The target is a CPCC family cysteine-rich protein from Bacillales.

Target sequence: MQREKCPCCGFPTLDERGGYDICELCNWEDDGQDDLYADEVWGGPNGDYSLTEARRNFNKHLIMYRDNINILSQTDKKLKPKRS

Starting nanobody, numbered sequentially along the chain: DVQLVESGGGSVQAGGSLRLSCAASGKTYGIDVMGWFRQAPGKEREGVAAGIVSLGSTYYADSVKGRFTVSLDNAENTVYLQMNSLKPEDTALYYCAARVTIGLGEDDDVIITYWGQGTQVTVSS

Co-folded model of the target and the binder:
């Protein structure tokens, strides 16, 4: 299956663009936001993050979120990283 | 509290192979992502390959797919990048990165990310 690039991290982690898939690498939920609107906060599943901010955060922290703090409190339903 | 040390860089002729290593030391339990990034002179840093420990997933940039292989040694907290069929365009400073989750197994996890200092790869024609 061809994977689509996540607009936040650039890796091919998504099945399709704009389908609300959650990137398993950076945790961006792809609501269809792209370069044209990257500075806007759309307020949906990504909360108050713009794509521009999420990209900057990924470049620093390998995750879309601000700072190296508790991610689960911001996105409980999206990220439960402990599998084992 | 985690240090990453890259090794294995060097000079090679086009078509050759190199294997990069990135050894994590310190408090390394909880590493959940390891990956490789590169930056050529005058260009932005780009992702090359990444592995997600908990899922066993690996991802590659289109420019290296089929030529590079990332592998993780969880017992040694080391990530490798096997680079085959090298091209002059692969010349760059290669960085290792590790994402560490520290938490209680509840909704209070903390993410900390560490970067290595980089190892140079030079591919001549």
């Amino acid at each position: 299956m061809q994977r689509e690039k996540c607009p936040c991290c650039g890796f091919p982690t998504l099945d399709e663009r704009g389908g609300y898939d959650i990137c398993e690498l950076c945790n961006w939920e792809d609501d269809g936001q792209d370069d044209l609107y990257a500075d806007e906060v759309w307020g949906g599943p990504n909360g108050d993050y713009s794509l521009t901010e999420a990209r900057r955060n990924f470049n620093k922290h390998l995750i879309m979120y601000r700072d190296n703090i508790n991610i689960l409190s911001q996105t409980d339903k999206k990220l439960k990283p402990k599998r084992s | 509290d985690v240090q990453l040390v890259e090794s294995g860089g060097g000079s090679v002729q086009a078509g050759g192979s190199l294997r990069l290593s990135c050894a994590a030391s310190g408090k390394t339990y909880g590493i959940d992502v390891m990956g490789w990034f590169r930056q050529a002179p005058g260009k932005e840093r780009e992702g090359v390959a990444a592995g997600i420990v908990s899922l066993g997933s690996t991802y590659y940039a289109d420019s290296v797919k089929g030529r590079f292989t990332v592998s993780l040694d969880n017992a040694e907290n080391t990530v490798y990048l096997q680079m085959n069929s090298l091209k002059p365009e692969d010349t760059a400073l290669y960085y290792c990165a590790a994402r560490v989750t520290i938490g209680l197994g509840e909704d209070d996890d903390v993410i900390i990310t560490y970067w290595g200092q980089g190892t140079q790869v030079t591919v001549s024609s």

All structures and binding outcomes described here come from computation, and none has been measured.

The first trial combines Y59F in CDR2 with G105A and I112L in CDR3, and computed binding stays about level, so the starting design is kept. The binder's Tyr59 lies against the target's Phe11, Pro12, Thr13 and Glu24 and hydrogen-bonds to Glu24. Phenylalanine preserves the packing but lacks the hydroxyl for the bond, which suggests that the ring matters more. Neither new CDR3 residue makes a lasting contact.

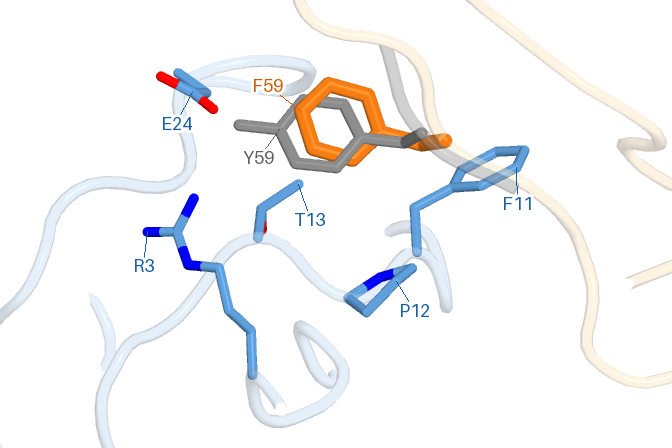
Y59F, with the old side chain in gray, the new one in orange and the target's Arg3, Phe11, Pro12, Thr13 and Glu24 in blue. Each close-up shows one of several predicted models, with close polar atoms joined by dashes; a bond that most other predictions lack is treated as absent in the text.

I52Y, in CDR2, is predicted to be harmful and is dropped. The binder's Ile52 rests on the target's Glu24 and Leu25. With tyrosine there, no reliable arrangement of the complex emerges, so the new contacts cannot be read. The ring may be too bulky for a space that suits a compact, branched side chain.

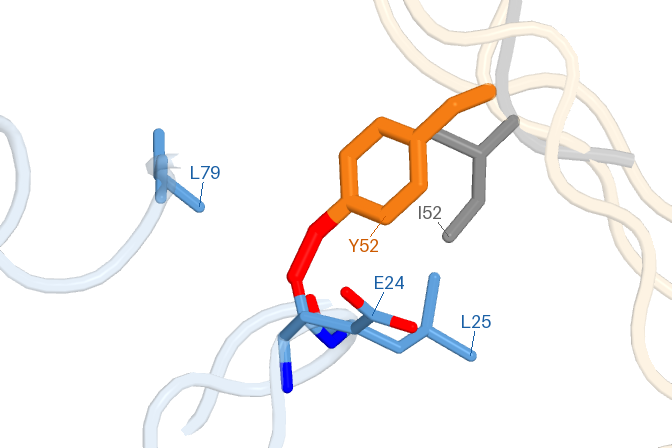
I52Y beside the target's Glu24, Leu25 and Leu79.

L55S, also in CDR2, scores level with the starting design, which stays in place. Leucine packs against the target's Glu24, whereas the shorter serine only grazes it. A nonpolar contact with a charged residue is probably worth little here.

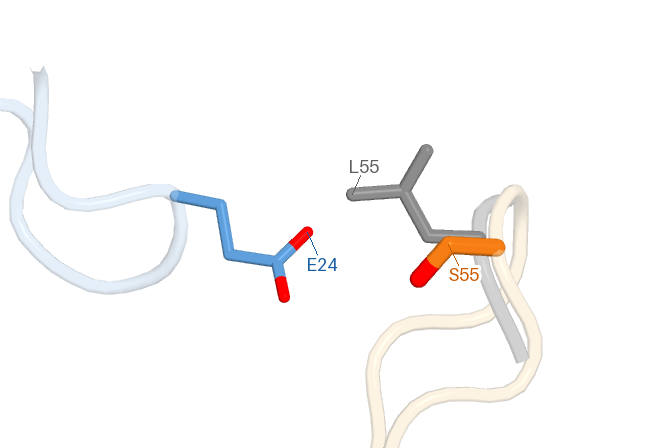
L55S near the target's Glu24, with the old binder superimposed on the new pose.

With A98M, in CDR3, computed binding goes up sharply, and this becomes the best design so far. Neither alanine nor methionine is in steady contact with the target, so the contacts do not explain the gain. The longer side chain might pack within the nanobody and support the loop, whose neighboring Ala97 and Arg99 both meet the target's Leu62, but that is conjecture.

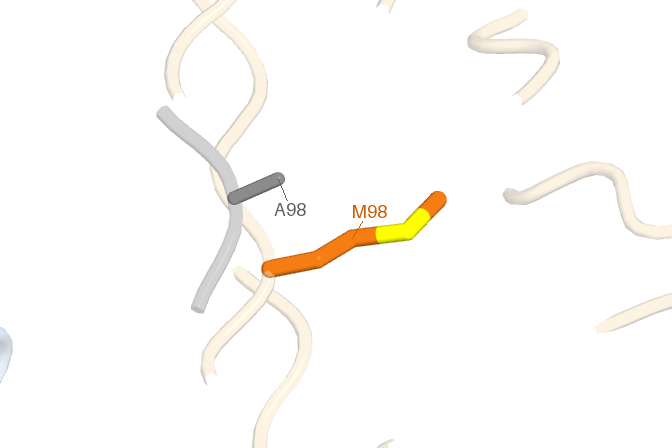
A98M, with no target residue close enough to be drawn.

The next trial adds G30D and V33W in CDR1 and I112E in CDR3. The result is predicted to bind better, and all three substitutions are carried forward. Of the target's residues, the binder's Val33 reaches only Leu25, while tryptophan covers Leu25, Phe58 and Leu62 and hydrogen-bonds to the Leu25 backbone. A broad ring bearing an NH group suits a hydrophobic patch with an accessible carbonyl.

The binder's Tyr59 also gains packing on the target's Leu25, and its Leu55 eases away from the target's Glu24. Positions 30 and 112 hold no steady contact before or after. Trp33 is therefore the likeliest contributor, although the trial does not isolate it.

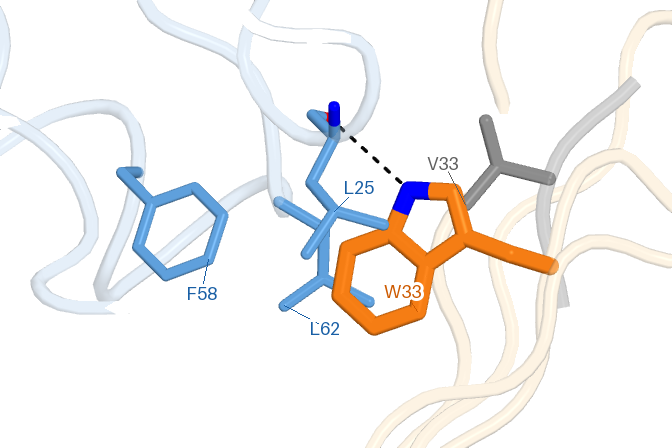
V33W among the target's Leu25, Phe58 and Leu62.

T113Q, in CDR3, is predicted to be harmless but no help, and is not kept. The binder's Thr113 packs on the target's His61 and Leu62 and hydrogen-bonds to the His61 backbone. Glutamine retains the packing without the bond, which implies that the bond is dispensable.

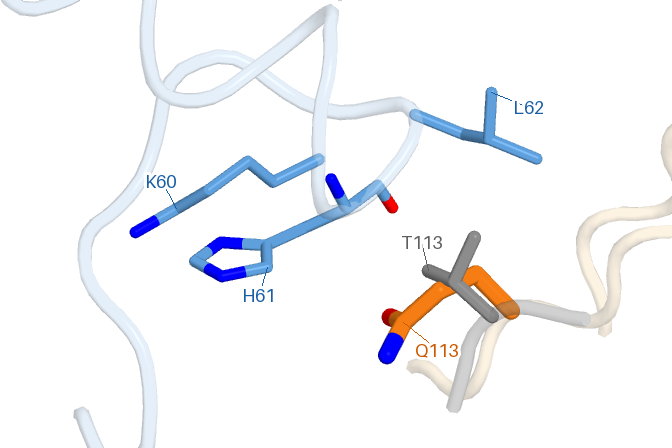
T113Q next to the target's Lys60, His61 and Leu62.

L55I and Y59L in CDR2, together with D109G in CDR3, score far below the best design so far and are discarded. Leucine at binder position 59 still meets the target's Phe11, Pro12 and Leu25, but loses the packing on Thr13 and the hydrogen bond to Glu24. Gly109 exchanges packing on the target's Leu72 for a bond between its own backbone and that of the target's Ile71, and Ile55 gives up a marginal touch on the target's Glu24.

Since phenylalanine at 59 and serine at 55 were tolerated, loss of the aromatic ring is a plausible cause. A more flexible loop at Gly109 could also contribute.

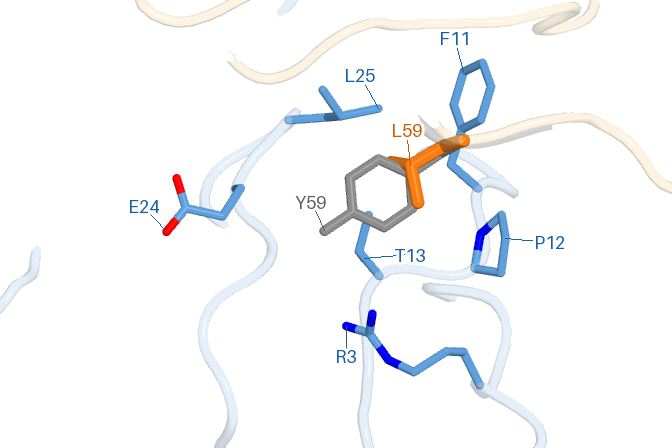
Y59L with the target's Arg3, Phe11, Pro12, Thr13, Glu24 and Leu25.

T113A is predicted to be helpful and joins the best design so far. Like glutamine, alanine packs on the target's His61 and Leu62 without bonding to the His61 backbone. The binder's Ile111 meanwhile loses its packing on the target's Ile71. This is further evidence that the threonine hydroxyl is unnecessary, though the contacts leave it unclear why alanine is favored over glutamine.

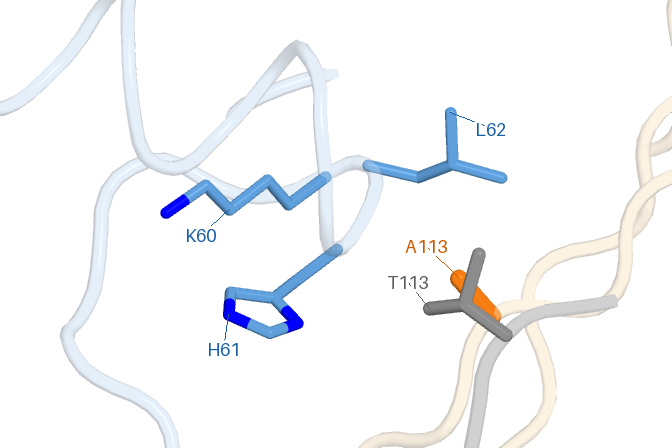
T113A next to the target's Lys60, His61 and Leu62.

Combining L55N in CDR2 with D107F and D109W in CDR3 leaves computed binding essentially unchanged, so none is adopted. Asn55 gains a hydrogen bond to the target's Glu24. Where Asp109 only brushes the target's Ile71 and Arg83, tryptophan lies along Leu79, Lys80 and Pro81 and bonds to the Lys80 backbone. Phe107 finds no steady partner, and the binder's Val110 leaves the target's Ile69. The target's lysine-rich tail may be too mobile for new contacts there to pay off.

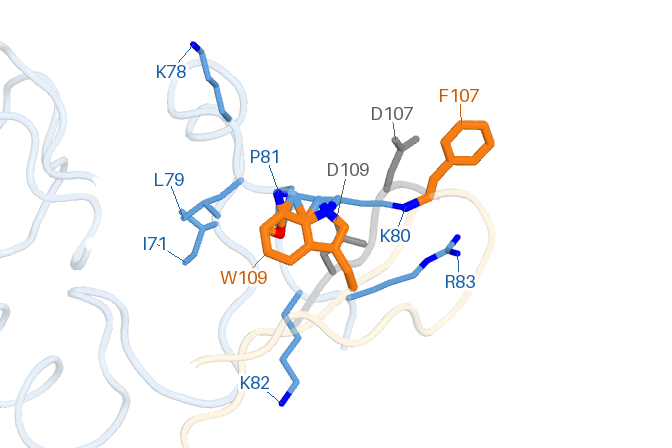
D109W and D107F near the target's Ile71 and its stretch from Lys78 to Arg83.

The CDR3 substitution I111A scores about the same as the best design so far and is set aside. Isoleucine packs on the target's Ile63, and alanine, though smaller, reaches both Ile63 and Ile71. The binder's Asp107 and Asp109 gain backbone hydrogen bonds with the target's Asn70, and Asp109 with Ile71 too, while Val110 loses the target's Ile69. The loop seems able to settle in different ways at little cost.

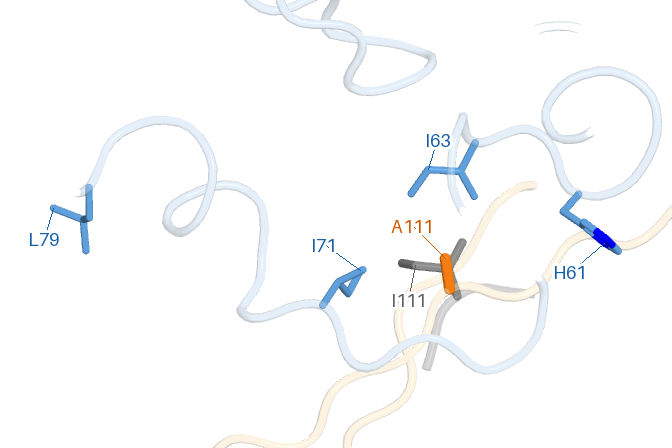
I111A with the target's His61, Ile63, Ile71 and Leu79.

A variant carrying W33A in CDR1 and I102N and D107Q in CDR3 is predicted to bind worse and is not retained. Alanine barely reaches the target's Leu25, giving up the tryptophan's backbone bond and its cover of Phe58 and Leu62. The binder shifts: its Ala50 and Tyr59 come off the target's Leu25, and its Leu55 returns to the target's Glu24. Positions 102 and 107 have no steady contacts in either form, so the missing ring is the most likely explanation.

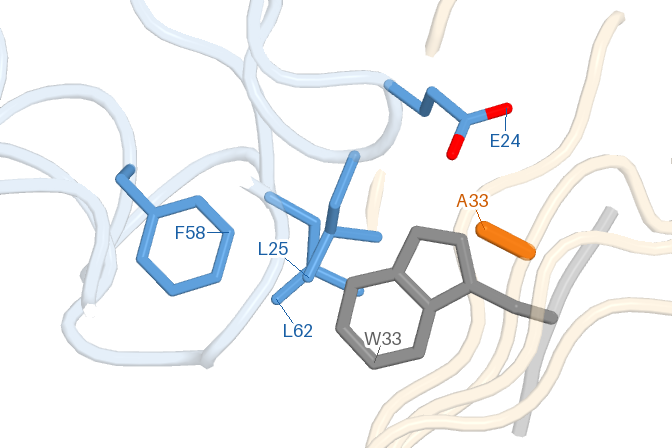
W33A with the target's Glu24, Leu25, Phe58 and Leu62.

Computed binding goes down with D30W in CDR1 plus R99E and T101Y in CDR3, and the best design so far stands. The binder's Arg99 hydrogen-bonds to the backbone of the target's Leu25 and Leu62 and packs on Leu62 and Ile63. Glutamate keeps only the Leu62 packing, being shorter and unable to donate hydrogen bonds to carbonyls. Trp30 and Tyr101 merely skim the target's Arg83.

Elsewhere, the binder's Leu55 and Ser57 engage the target's Glu24 and its Trp115 meets the target's Asn59, while its Val110 and Ile111 lose their packing. Removing the arginine probably accounts for the decline, but it is not tested alone.

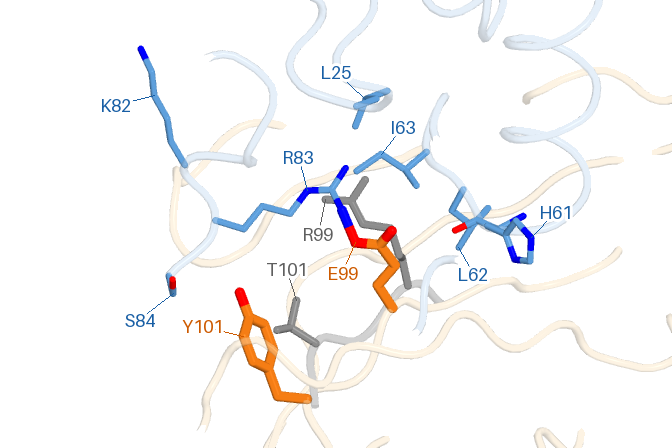
R99E and T101Y with the target's Leu25, His61, Leu62, Ile63 and Arg83.

A50P, in CDR2, scores below the best design so far and is dropped. Proline packs on the target's Phe11 and Leu25 just as alanine does. The binder's framework residue Phe37 loses the target's Phe11, although the binder gains contacts from Arg45 to Asn59, from Tyr59 to Glu24 and, through a salt bridge, from Asp62 to Lys5. These changes offer no clear explanation. Proline's rigid ring and missing backbone NH may strain the binder at this site.

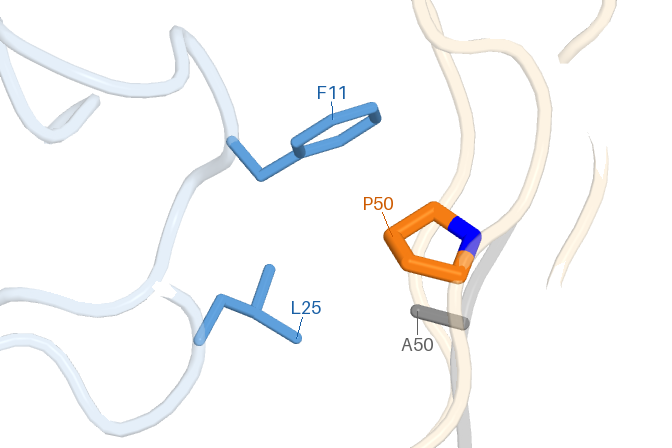
A50P against the target's Phe11 and Leu25.

G103R, in CDR3, is predicted to be neutral and is not carried forward. Neither glycine nor arginine holds a contact with the target, so the added charge apparently has no partner. The binder's Val110 slips off the target's Ile69 with no evident penalty.

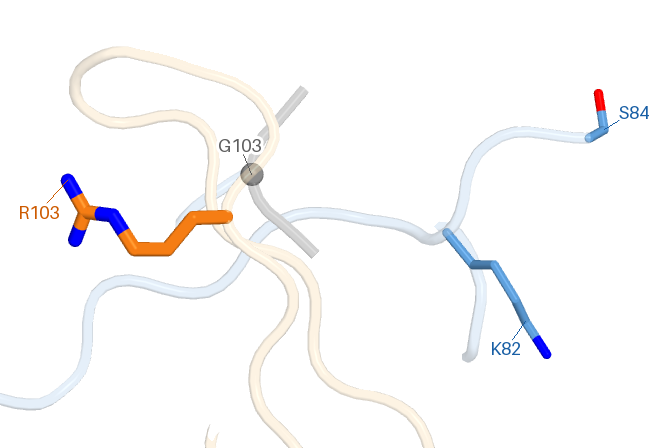
G103R near the target's Lys82 and Ser84.

Computed binding holds steady with S54N, in CDR2, and the serine stays. It just touches the target's Lys80, whereas asparagine makes no lasting contact. In CDR3, Asp107 gains a backbone bond with the target's Asn70 and Ile111 gains packing on its Ile71, while Val110 loses its Ile69. Position 54 appears peripheral.

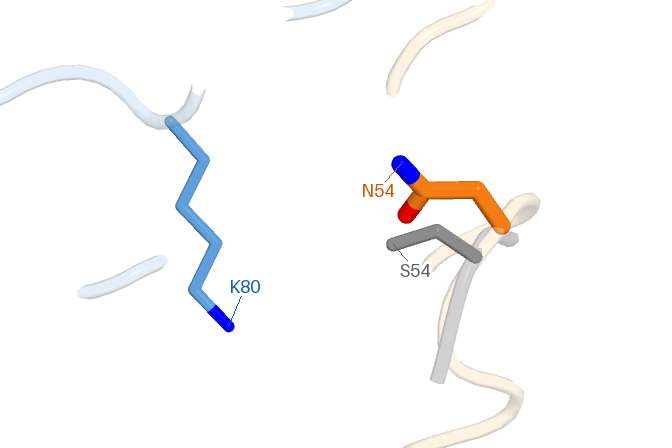
S54N near the target's Lys80.

D30G restores the original CDR1 glycine and scores level with the best design so far, which keeps its aspartate. A faint contact with the target's Arg83 disappears, as does the packing of the binder's Val110 on the target's Ile69. This suggests that G30D contributed little when it arrived with V33W and I112E.

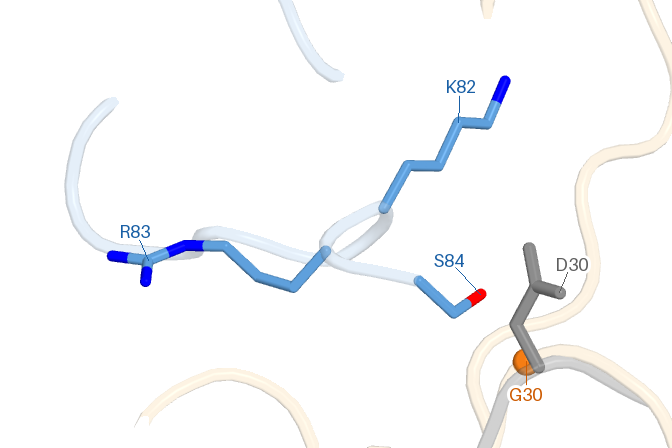
D30G near the target's Lys82, Arg83 and Ser84.

D30Q is predicted to make no real difference and is left out. Glutamine does not keep the aspartate's light touch on the target's Arg83, and the binder's Ile111 picks up the target's Ile71 as Val110 releases Ile69. A negative charge at position 30 seems unnecessary, despite the basic tail nearby.

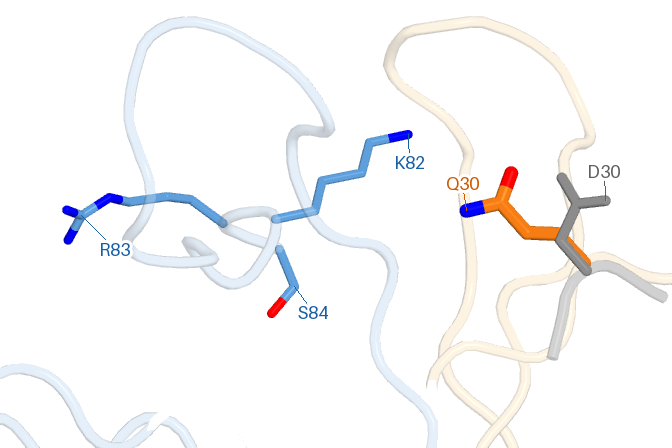
D30Q near the target's Lys82, Arg83 and Ser84.

Three CDR3 substitutions, I102Y, D107F and A113W, together leave computed binding about where it was and are not adopted. Trp113 keeps the alanine's packing on the target's His61 and Leu62 and extends it to Lys60, while Tyr102 and Phe107 make no steady contact. The binder repositions, so that its Leu55, Ser57 and Tyr59 gain contacts with the target's Glu24, but Phe37, Arg99 and Val110 lose packing on the target's Phe11, Ile63 and Ile69, respectively. Position 113 can evidently accommodate bulk in this combination, perhaps with gains and losses cancelling.

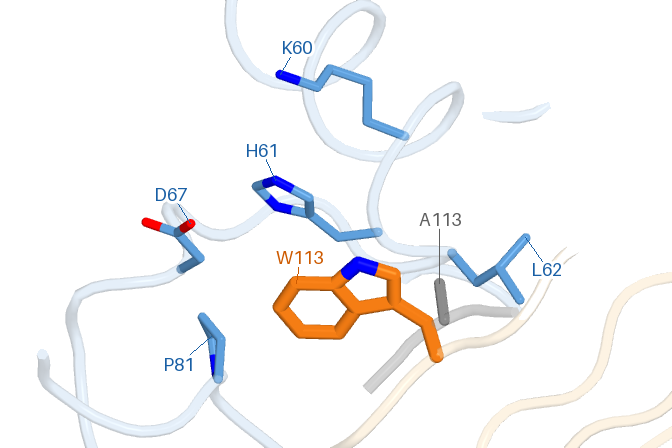
A113W with the target's Lys60, His61, Leu62, Asp67 and Pro81.

The best design overall carries G30D, V33W, A98M, I112E and T113A. It is predicted to bind far better than the starting nanobody, and its interface is modelled with confidence.

Final sequence: DVQLVESGGGSVQAGGSLRLSCAASGKTYDIDWMGWFRQAPGKEREGVAAGIVSLGSTYYADSVKGRFTVSLDNAENTVYLQMNSLKPEDTALYYCAMRVTIGLGEDDDVIEAYWGQGTQVTVSS

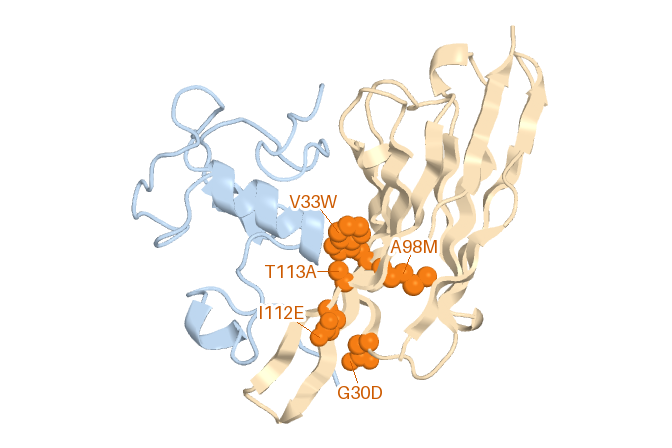
The whole final complex, with the target in pale blue, the binder in pale orange and the side chains that differ from the start as orange spheres.

The predictions favor a binder that covers the target's hydrophobic Phe11, Leu25, Phe58 and Leu62 and hydrogen-bonds to the backbone around them. On the binder, that means tryptophan at 33 and arginine at 99, each able to pack and donate hydrogen bonds, and an aromatic ring at 59 over the target's Phe11, Pro12 and Thr13. Most of this evidence comes from combined substitutions. Framework residues Phe37, Arg45 and Trp115, along with Ala97, complete the interface, though none was varied.

Single substitutions support methionine at binder position 98 and alanine at 113, for reasons the contacts do not reveal, and favor keeping the compact Ala50 and Ile52 against the target's Leu25. The changes to avoid are proline at 50 and tyrosine at 52, and probably also alanine at 33, leucine at 59 and glutamate at 99. Binder positions 30, 54, 55, 103 and 111 tolerate substitution, and extra contacts with the target's Glu24 or its C-terminal tail bring no predicted gain in these trials.